# Redesigning a nanobody against an HxlR family regulator

The target is a bacterial HxlR family transcriptional regulator.

Target sequence: MLADKWTLLIVDSLSSGPMRFGELRRHVGGVTQKMLTQTLRLLERDGLVLRVVYPSAPPSVEYSLTPLGVSITAVTGQMCQWAEDNMKPVLVARFDYDARAAREEQPLPSPTSGRTGRRQST

Starting nanobody, numbered sequentially along the chain: QVQLQESGGGLVQPGGSLRLSCAASGSTDDIESMGWYRQPPGKQREWVATIIEITDIYYADSVKGRFAISRDNAKNTVYLQMNDLKPEDTAVYYCNAATDRRQSWGQGTQVTVSS

Here is the predicted structure of the unmutated complex.
């Protein structure tokens, strides 16, 4: 449930009030229509999100947090705030790690010579 | 902004079938719904069928059981399979795509059912 990054971002976004699908997708960012739909269905199934279909022309949909969904927003909000406040040092650490790993990495076989070509020549 | 291109209209005899297509392009990830409307001669535009968020399908009572809406997610294309067509199905059929901010409409494709 909360292990999915889309879940955390969706719950945090909806803590500011009800949203339409496109509004939510833009607010969360970086999520496809399919992934957002799948995650919202799971959150609805888990009782964290309420989905309301309005019989307009064309029909419209609005998402909001249930009381159960609201109950976890303090936790999810703190997690998102920590990420926003600390992403820069995390990215620096990741860059340093990747740079070290690239310098220490043994040569890997090419796609056509696979593991066999490089392995045999050394 | 979403742009819609319809195809598949034509002349068909009663009891016949047609398949309409509507390809969406542009900013399609914010689309909440896609669907079909029709405007019979001399009448107001009326709703036919809608797919909401790629999964939920709704039909007008007049077409339920005869029409089937579907979507090819890879192509962002919505189809309307129209079976057992009747003279009262004669109309200009319009594709619609809706977001929270705006609606987009196709140019329309004529479907004529006559003996």
């Amino acid at each position: 449930m909360l292990a999915d990054k889309w879940t955390l971002l969706i719950v945090d976004s909806l803590s500011s009030g009800p949203m339409r699908f496109g509004e939510l997708r833009r607010h969360v960012g970086g999520v496809t229509q399919k992934m957002l739909t799948q995650t919202l269905r799971l959150l609805e199934r888990d009782g964290l999100v309420l989905r309301v279909v309005y019989p307009s022309a064309p029909p419209s949909v609005e998402y909001s947090l249930t009381p159960l969904g609201v109950s976890i927003t303090a936790v999810t909000g703190q997690m998102c705030q920590w990420a926003e406040d600390n992403m820069k040092p995390v990215l620096v650490a990741r860059f340093d790690y990747d740079a070290r790993a690239a310098r220490e990495e043994q040569p890997l076989p090419s796609p056509t010579s696979g593991r066999t070509g490089r392995r045999q020549s050394t | 902004q979403v742009q819609l291109q319809e195809s598949g209209g034509g002349l068909v005899q009663p009891g016949g079938s047609l398949r309409l297509s509507c390809a969406a392009s542009g900013s399609t990830d914010d689309i909440e719904s896609m669907g079909w409307y029709r405007q019979p001669p001399g009448k107001q535009r009326e709703w036919v069928a809608t797919i909401i968020e790629i999964t939920d399908i709704y039909y007008a009572d007049s077409v339920k059981g005869r029409f089937a809406i579907s979507r090819d997610n890879a192509k962002n294309t919505v189809y309307l399979q129209m079976n057992d067509l009747k003279p009262e199905d004669t109309a200009v059929y319009y594709c619609n795509a809706a977001t929270d901010r705006r609606q987009s409409w196709g140019q329309g494709t004529q479907v004529t059912v006559s003996s």

Every structure and outcome here is computed rather than measured.

## The target's R20 and R41

The binder's E32 forms a salt bridge with target R20 and a hydrogen bond to the F21 backbone, while its I52 rests against target P59 and V61. Do E32R and I52V together send predicted binding up, down, or nowhere?

Down. No reliable bound arrangement emerges. Arginine probably repels target R20, and valine may fill the hydrophobic contact less well, but their effects can't be separated.

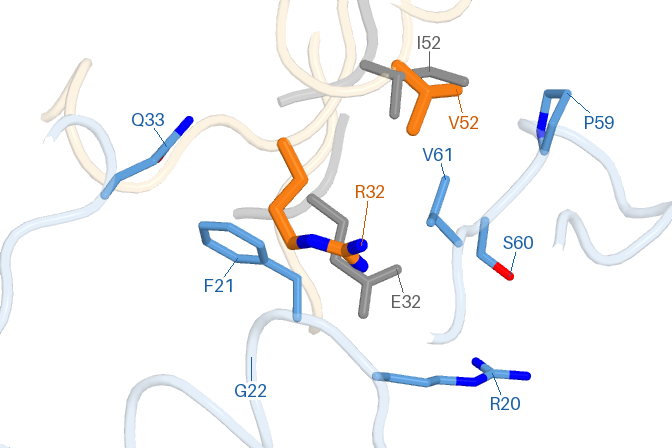
E32R and I52V near target R20, F21, P59 and V61, with old side chains gray, new ones orange and target residues blue. Dashes in these pictures mark polar contacts in a single prediction; the text follows the consensus of the predictions, so the two can differ.

Binder T55 hydrogen-bonds to target R41, and binder A98 grazes target P58. Would T55D with A98E loosen the grip?

No, the predicted grip tightens, and this design becomes the parent sequence, the base for further substitutions. D55 forms a salt bridge with target R41, and E98 with target R20. Either pairing could explain the gain. Elsewhere, binder W47 settles against target P58, while binder D30 lets go of target R26.

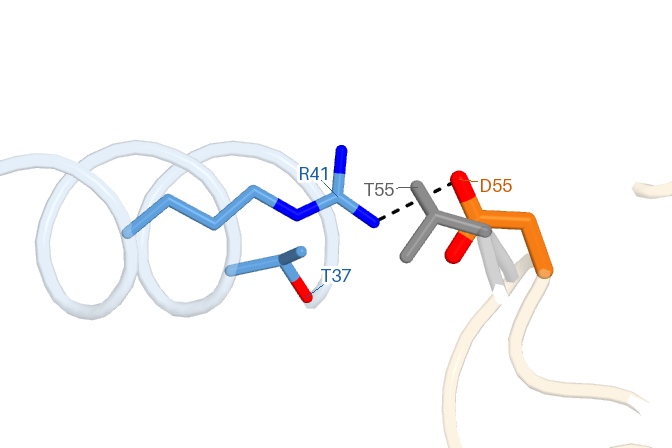
T55D beside target T37 and R41.

## The proline loop and the helix around R25

Binder Y58 lies against target V53 and P59. What would you expect from Y58V?

Expect weaker binding. Valine keeps the P59 contact but loses V53, suggesting that it takes a larger side chain to span both.

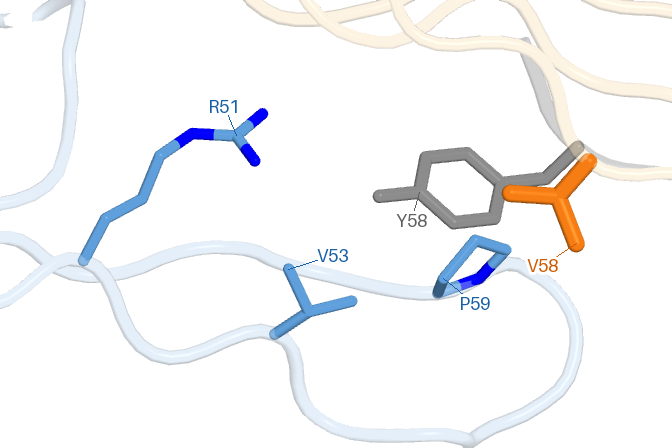
Y58V near target R51, V53 and P59.

Binder D29 hydrogen-bonds through its backbone to target R25. Is binding up, down, or flat with D29R?

Flat, by prediction, so the parent sequence stays. The hydrogen bond survives, and its independence from the side chain probably explains why the charge reversal is tolerated.

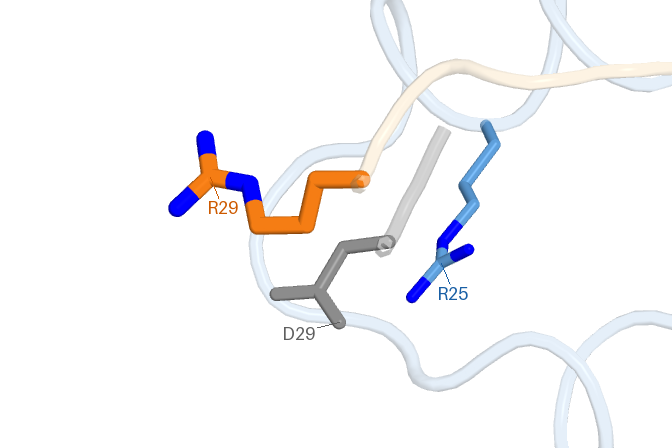
D29R beside target R25.

Binder I31 brushes target Q33, and binder D100 forms a salt bridge with target R26. Would I31D and D100W cost the nanobody its hold?

No, its modelled hold strengthens, and both join the parent sequence. D31 still only brushes Q33, whereas W100 lies across target G22, E23 and R26. A broad ring against the helix may outweigh the lost salt bridge, though neither substitution is tested alone.

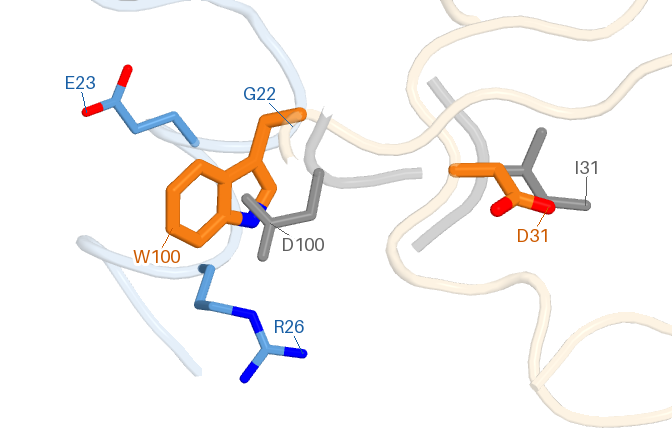
D100W and I31D, with target G22, E23 and R26.

Binder T50 just reaches target P58, and binder D56 pairs with the positive charge of target R51. What should happen with T50V and D56H?

Binding is expected to weaken. V50 now sits against P58 and H56 against R51, but the salt bridge is gone. Mostly uncharged histidine is probably a poor substitute for an acid here, although V50 may share the blame.

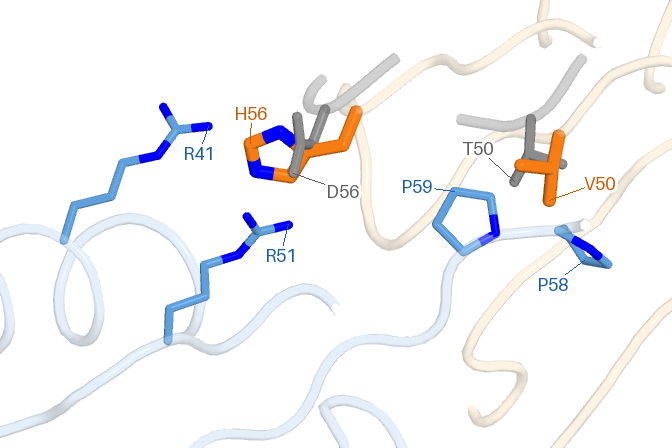
D56H and T50V near target R41, R51, P58 and P59.

Back at binder D29, with its backbone bond to target R25, which way does D29Y move binding?

Predicted binding stays about level, and the parent sequence keeps D29. Tyrosine finds no lasting contact, so that hydrogen bond seems to contribute little.

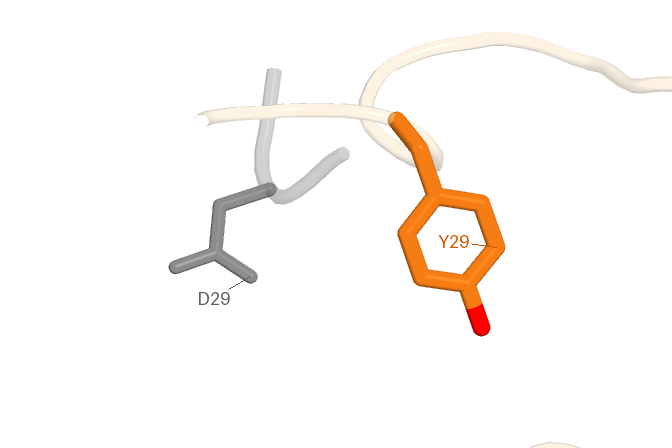
D29Y, with the old binder laid onto the new pose and no target residue close enough to draw.

## The patch around the target's F21 and Y63

Binder E53 nestles against target F21 and Y63, hydrogen-bonds to Y63, forms a salt bridge with R51 and bonds through its backbone to Q33. Binder Y58 covers target V53 and P59. Would E53N with Y58T loosen the grip?

Yes, the predicted grip loosens sharply, and the binder can't be placed with confidence. Asparagine lacks glutamate's charge and reach, and threonine lacks tyrosine's ring, so both are plausible causes.

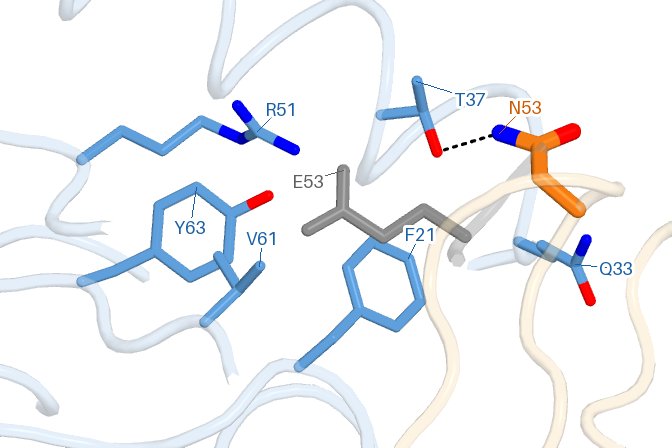
E53N among target F21, Q33, R51 and Y63.

Binder I52 touches target P59 and V61, and binder I54 leans on target T37. What would you expect from I52T and I54V?

Expect much weaker binding. There is no trustworthy complex to inspect. Both side chains shrink and one turns polar, which suggests that hydrophobic bulk matters in this stretch of CDR2.

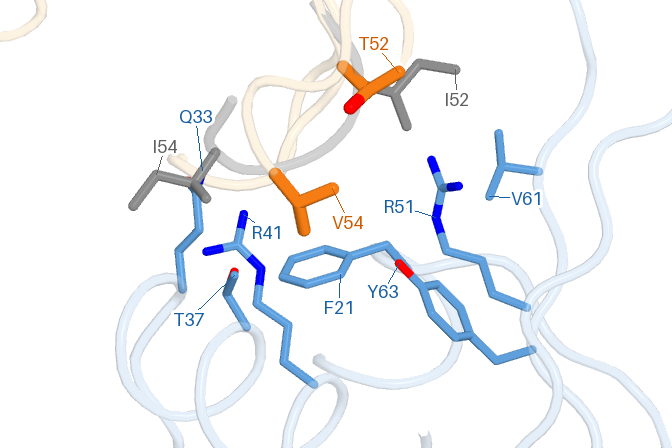
I54V and I52T near target F21, T37 and V61.

## CDR1 and the target's Q33 to T37

Binder T28 has no consistent partner on the target. Is binding up, down, or flat with T28V?

Flat in the prediction, and the substitution is dropped. Valine finds no partner either, as suits a position outside the interface.

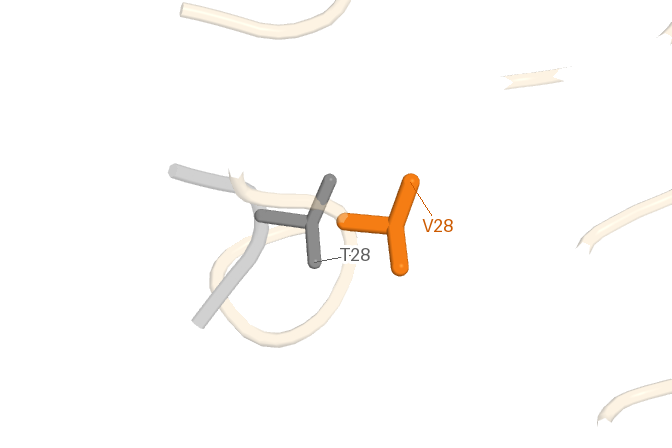
T28V, with no target residue close enough to draw.

Binder D30 now only skims target R25. Would D30A weaken the hold?

No, the computed hold improves, and A30 enters the parent sequence. Alanine makes no stable contact itself, but neighbouring D31 now presses against target R25. Removing one of several adjacent acids may let the loop settle more favorably.

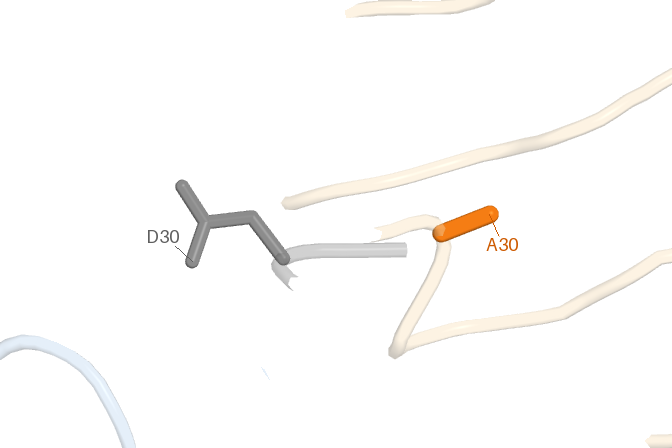
D30A, with the old binder laid onto the new pose and no target residue near enough to show.

Binder S33 has no regular contact with the target, while binder I54 rests on target K34 and T37. What should S33G with I54E do?

Expect far weaker binding. G33 remains out of contact, and E54 merely grazes target Q33, K34 and T37. Binder D31 loses its backbone bond to target Q33, and binder I52 leaves target P59. Glycine's flexibility may unsettle the loops, compounding the lost isoleucine contacts.

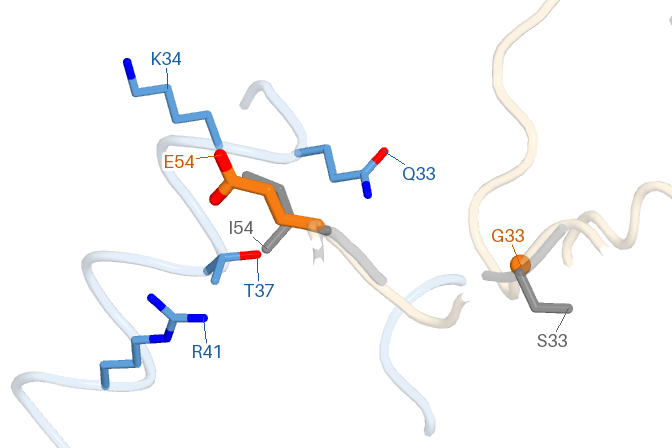
I54E and S33G, with target Q33, K34, T37 and R41.

Now I54E, again replacing the side chain on target K34 and T37, comes with T28I, at a position out of contact. Does binding rise, fall, or hold?

It is predicted to hold roughly steady, leaving the parent sequence unchanged. I28 finds no partner, and E54 again makes only glancing contact. I54E can therefore be tolerated, which points to S33G, or the combination, as the previous design's problem.

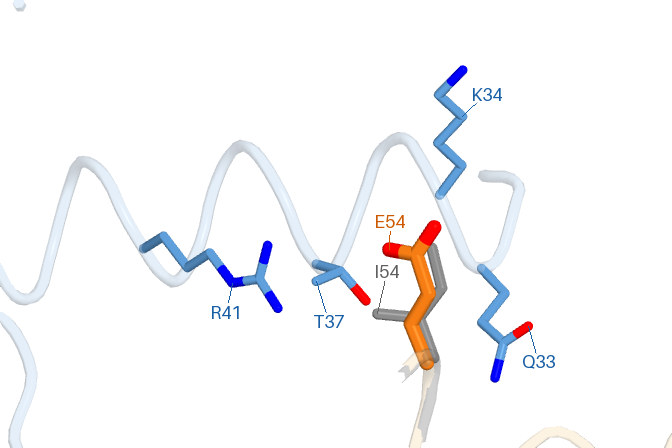
I54E beside target Q33, K34, T37 and R41.

## Around the target's R51 and Q33

Binder D56 forms a salt bridge with target R51, while binder R102 makes no persistent contact. Would D56T and R102G loosen the grip?

Yes, the modelled grip slackens. T56 scarcely reaches target R41 and R51, and G102 stays unengaged. Binder D31 also loses its salt bridge to target R25 and its bond to Q33. The missing charge pairs are a likely cause, though glycine could act indirectly.

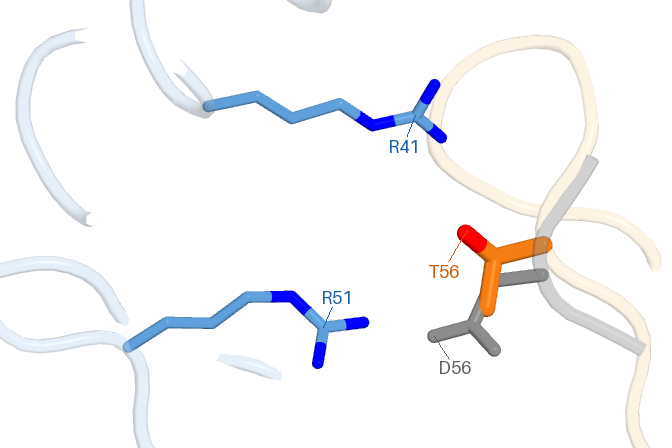
D56T near target R41 and R51.

Binder E53 engages target F21, Q33, R51 and Y63, and binder W100 covers target G22, E23 and R26. What would you expect from E53W with W100H?

Expect a large drop in binding. W53 still touches F21 and hydrogen-bonds to Y63, but loses R51 and Q33. H100 contacts only R26, now with a hydrogen bond, and binder D31 loses its bonds to target R25 and Q33. Both the missing acid and the smaller ring may matter.

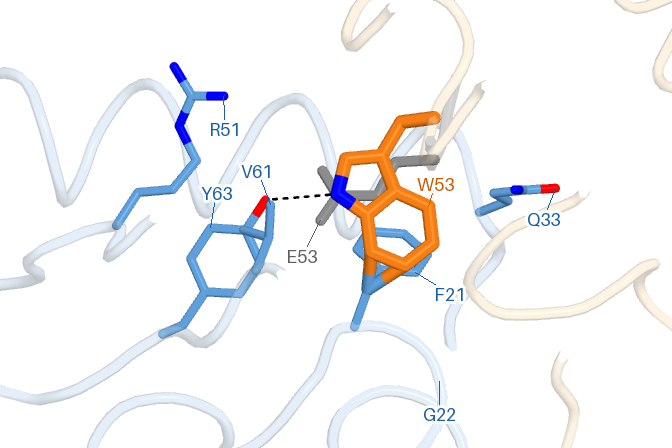
E53W among target F21, Q33, R51 and Y63.

Binder D31 has a salt bridge to target R25 and a backbone bond to target Q33. Is binding up, down, or flat with D31Y?

Down, according to the prediction. Tyrosine only brushes Q33, and binder D29 trades its own salt bridge with R25 for a backbone bond. A small acid seems to suit this spot better than a neutral ring.

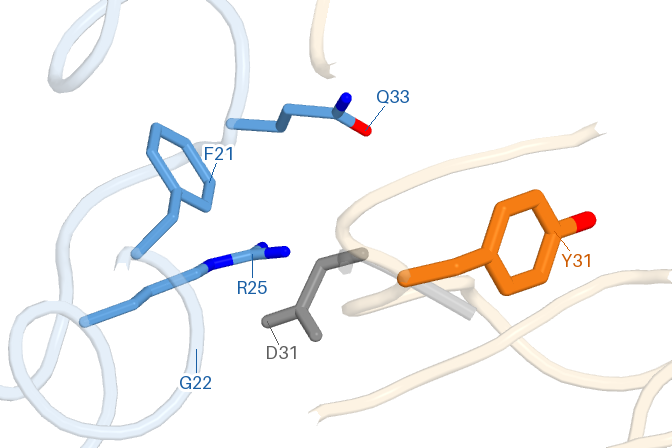
D31Y near target F21, G22, R25 and Q33.

With binder I54 on target K34 and T37, and binder R102 unengaged, would combining I54E and R102G weaken the hold?

Yes, the predicted hold weakens. E54 touches that helix only lightly, G102 has no partner, and binder D29 loses its salt bridge with target R25. Since I54E is tolerated alongside T28I, R102G may contribute, although its contacts don't explain how.

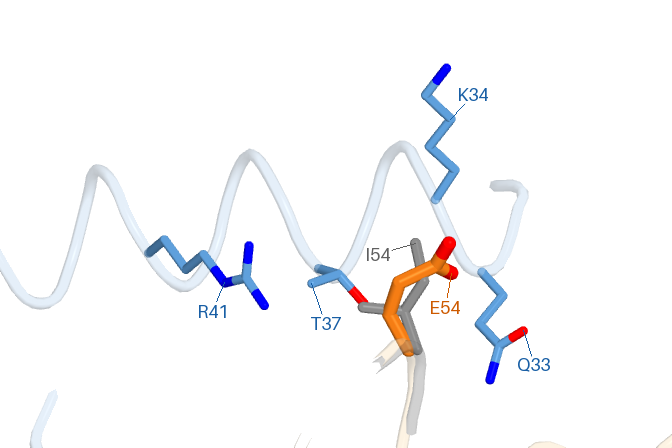
I54E with target Q33, K34, T37 and R41.

Binder D56 pairs with target R51, and binder Y58 spans target V53 and P59. What should follow from D56G and Y58H?

Much weaker binding is expected, with no dependable placement of the nanobody. Losing the acid and shrinking the ring probably both hurt, in keeping with earlier designs at these positions.

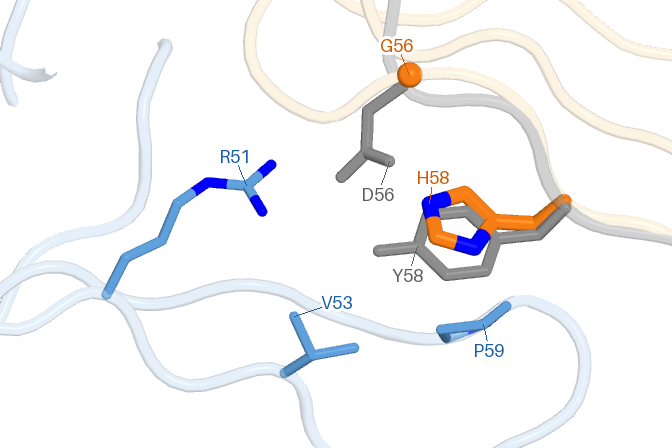
Y58H and D56G laid onto the earlier design's pose, near target R51, V53 and P59.

## The whole interface

The best design carries D30A, I31D, T55D, A98E and D100W. It is predicted to bind far better than the starting nanobody, with moderate confidence in the modelled interface.

Final sequence: QVQLQESGGGLVQPGGSLRLSCAASGSTDADESMGWYRQPPGKQREWVATIIEIDDIYYADSVKGRFAISRDNAKNTVYLQMNDLKPEDTAVYYCNAETWRRQSWGQGTQVTVSS

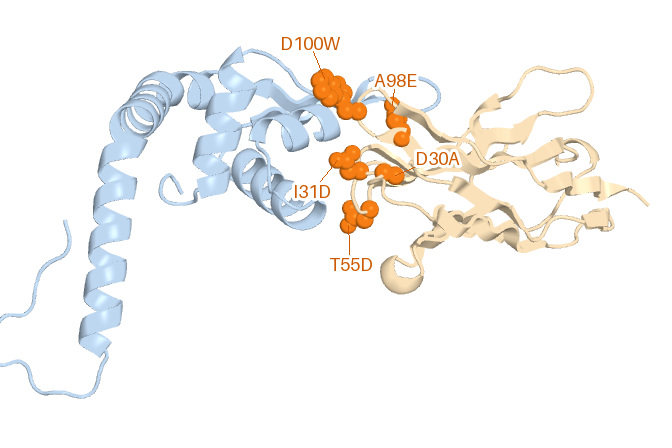
The final complex, with the target pale blue, the binder pale orange and side chains that differ from the start as orange spheres.

The predictions favor acids facing this target's arginines: binder E32 and E98 at R20, D31 at R25, D55 at R41, and E53 and D56 at R51. Binder E53 also fits against the target's F21 and Y63.

Around those charges, they favor substantial nonpolar surfaces: binder I52 on target P59 and V61, Y58 on target V53 and P59, and W100 across target G22, E23 and R26. The binder's W47, never varied, covers target A57 to P59. Many of these preferences come from paired substitutions, with the cleanest evidence at D31 and Y58.

Binder positions 28 and 29 tolerate the changes tried, 54 depends on the accompanying substitution, and 30 does better with alanine than aspartate. The predictions argue against putting a positive charge at 32, removing the acids at 31, 53 or 56, or shrinking 52 or 58. More tentatively, they also disfavor glycine at 33 and 102.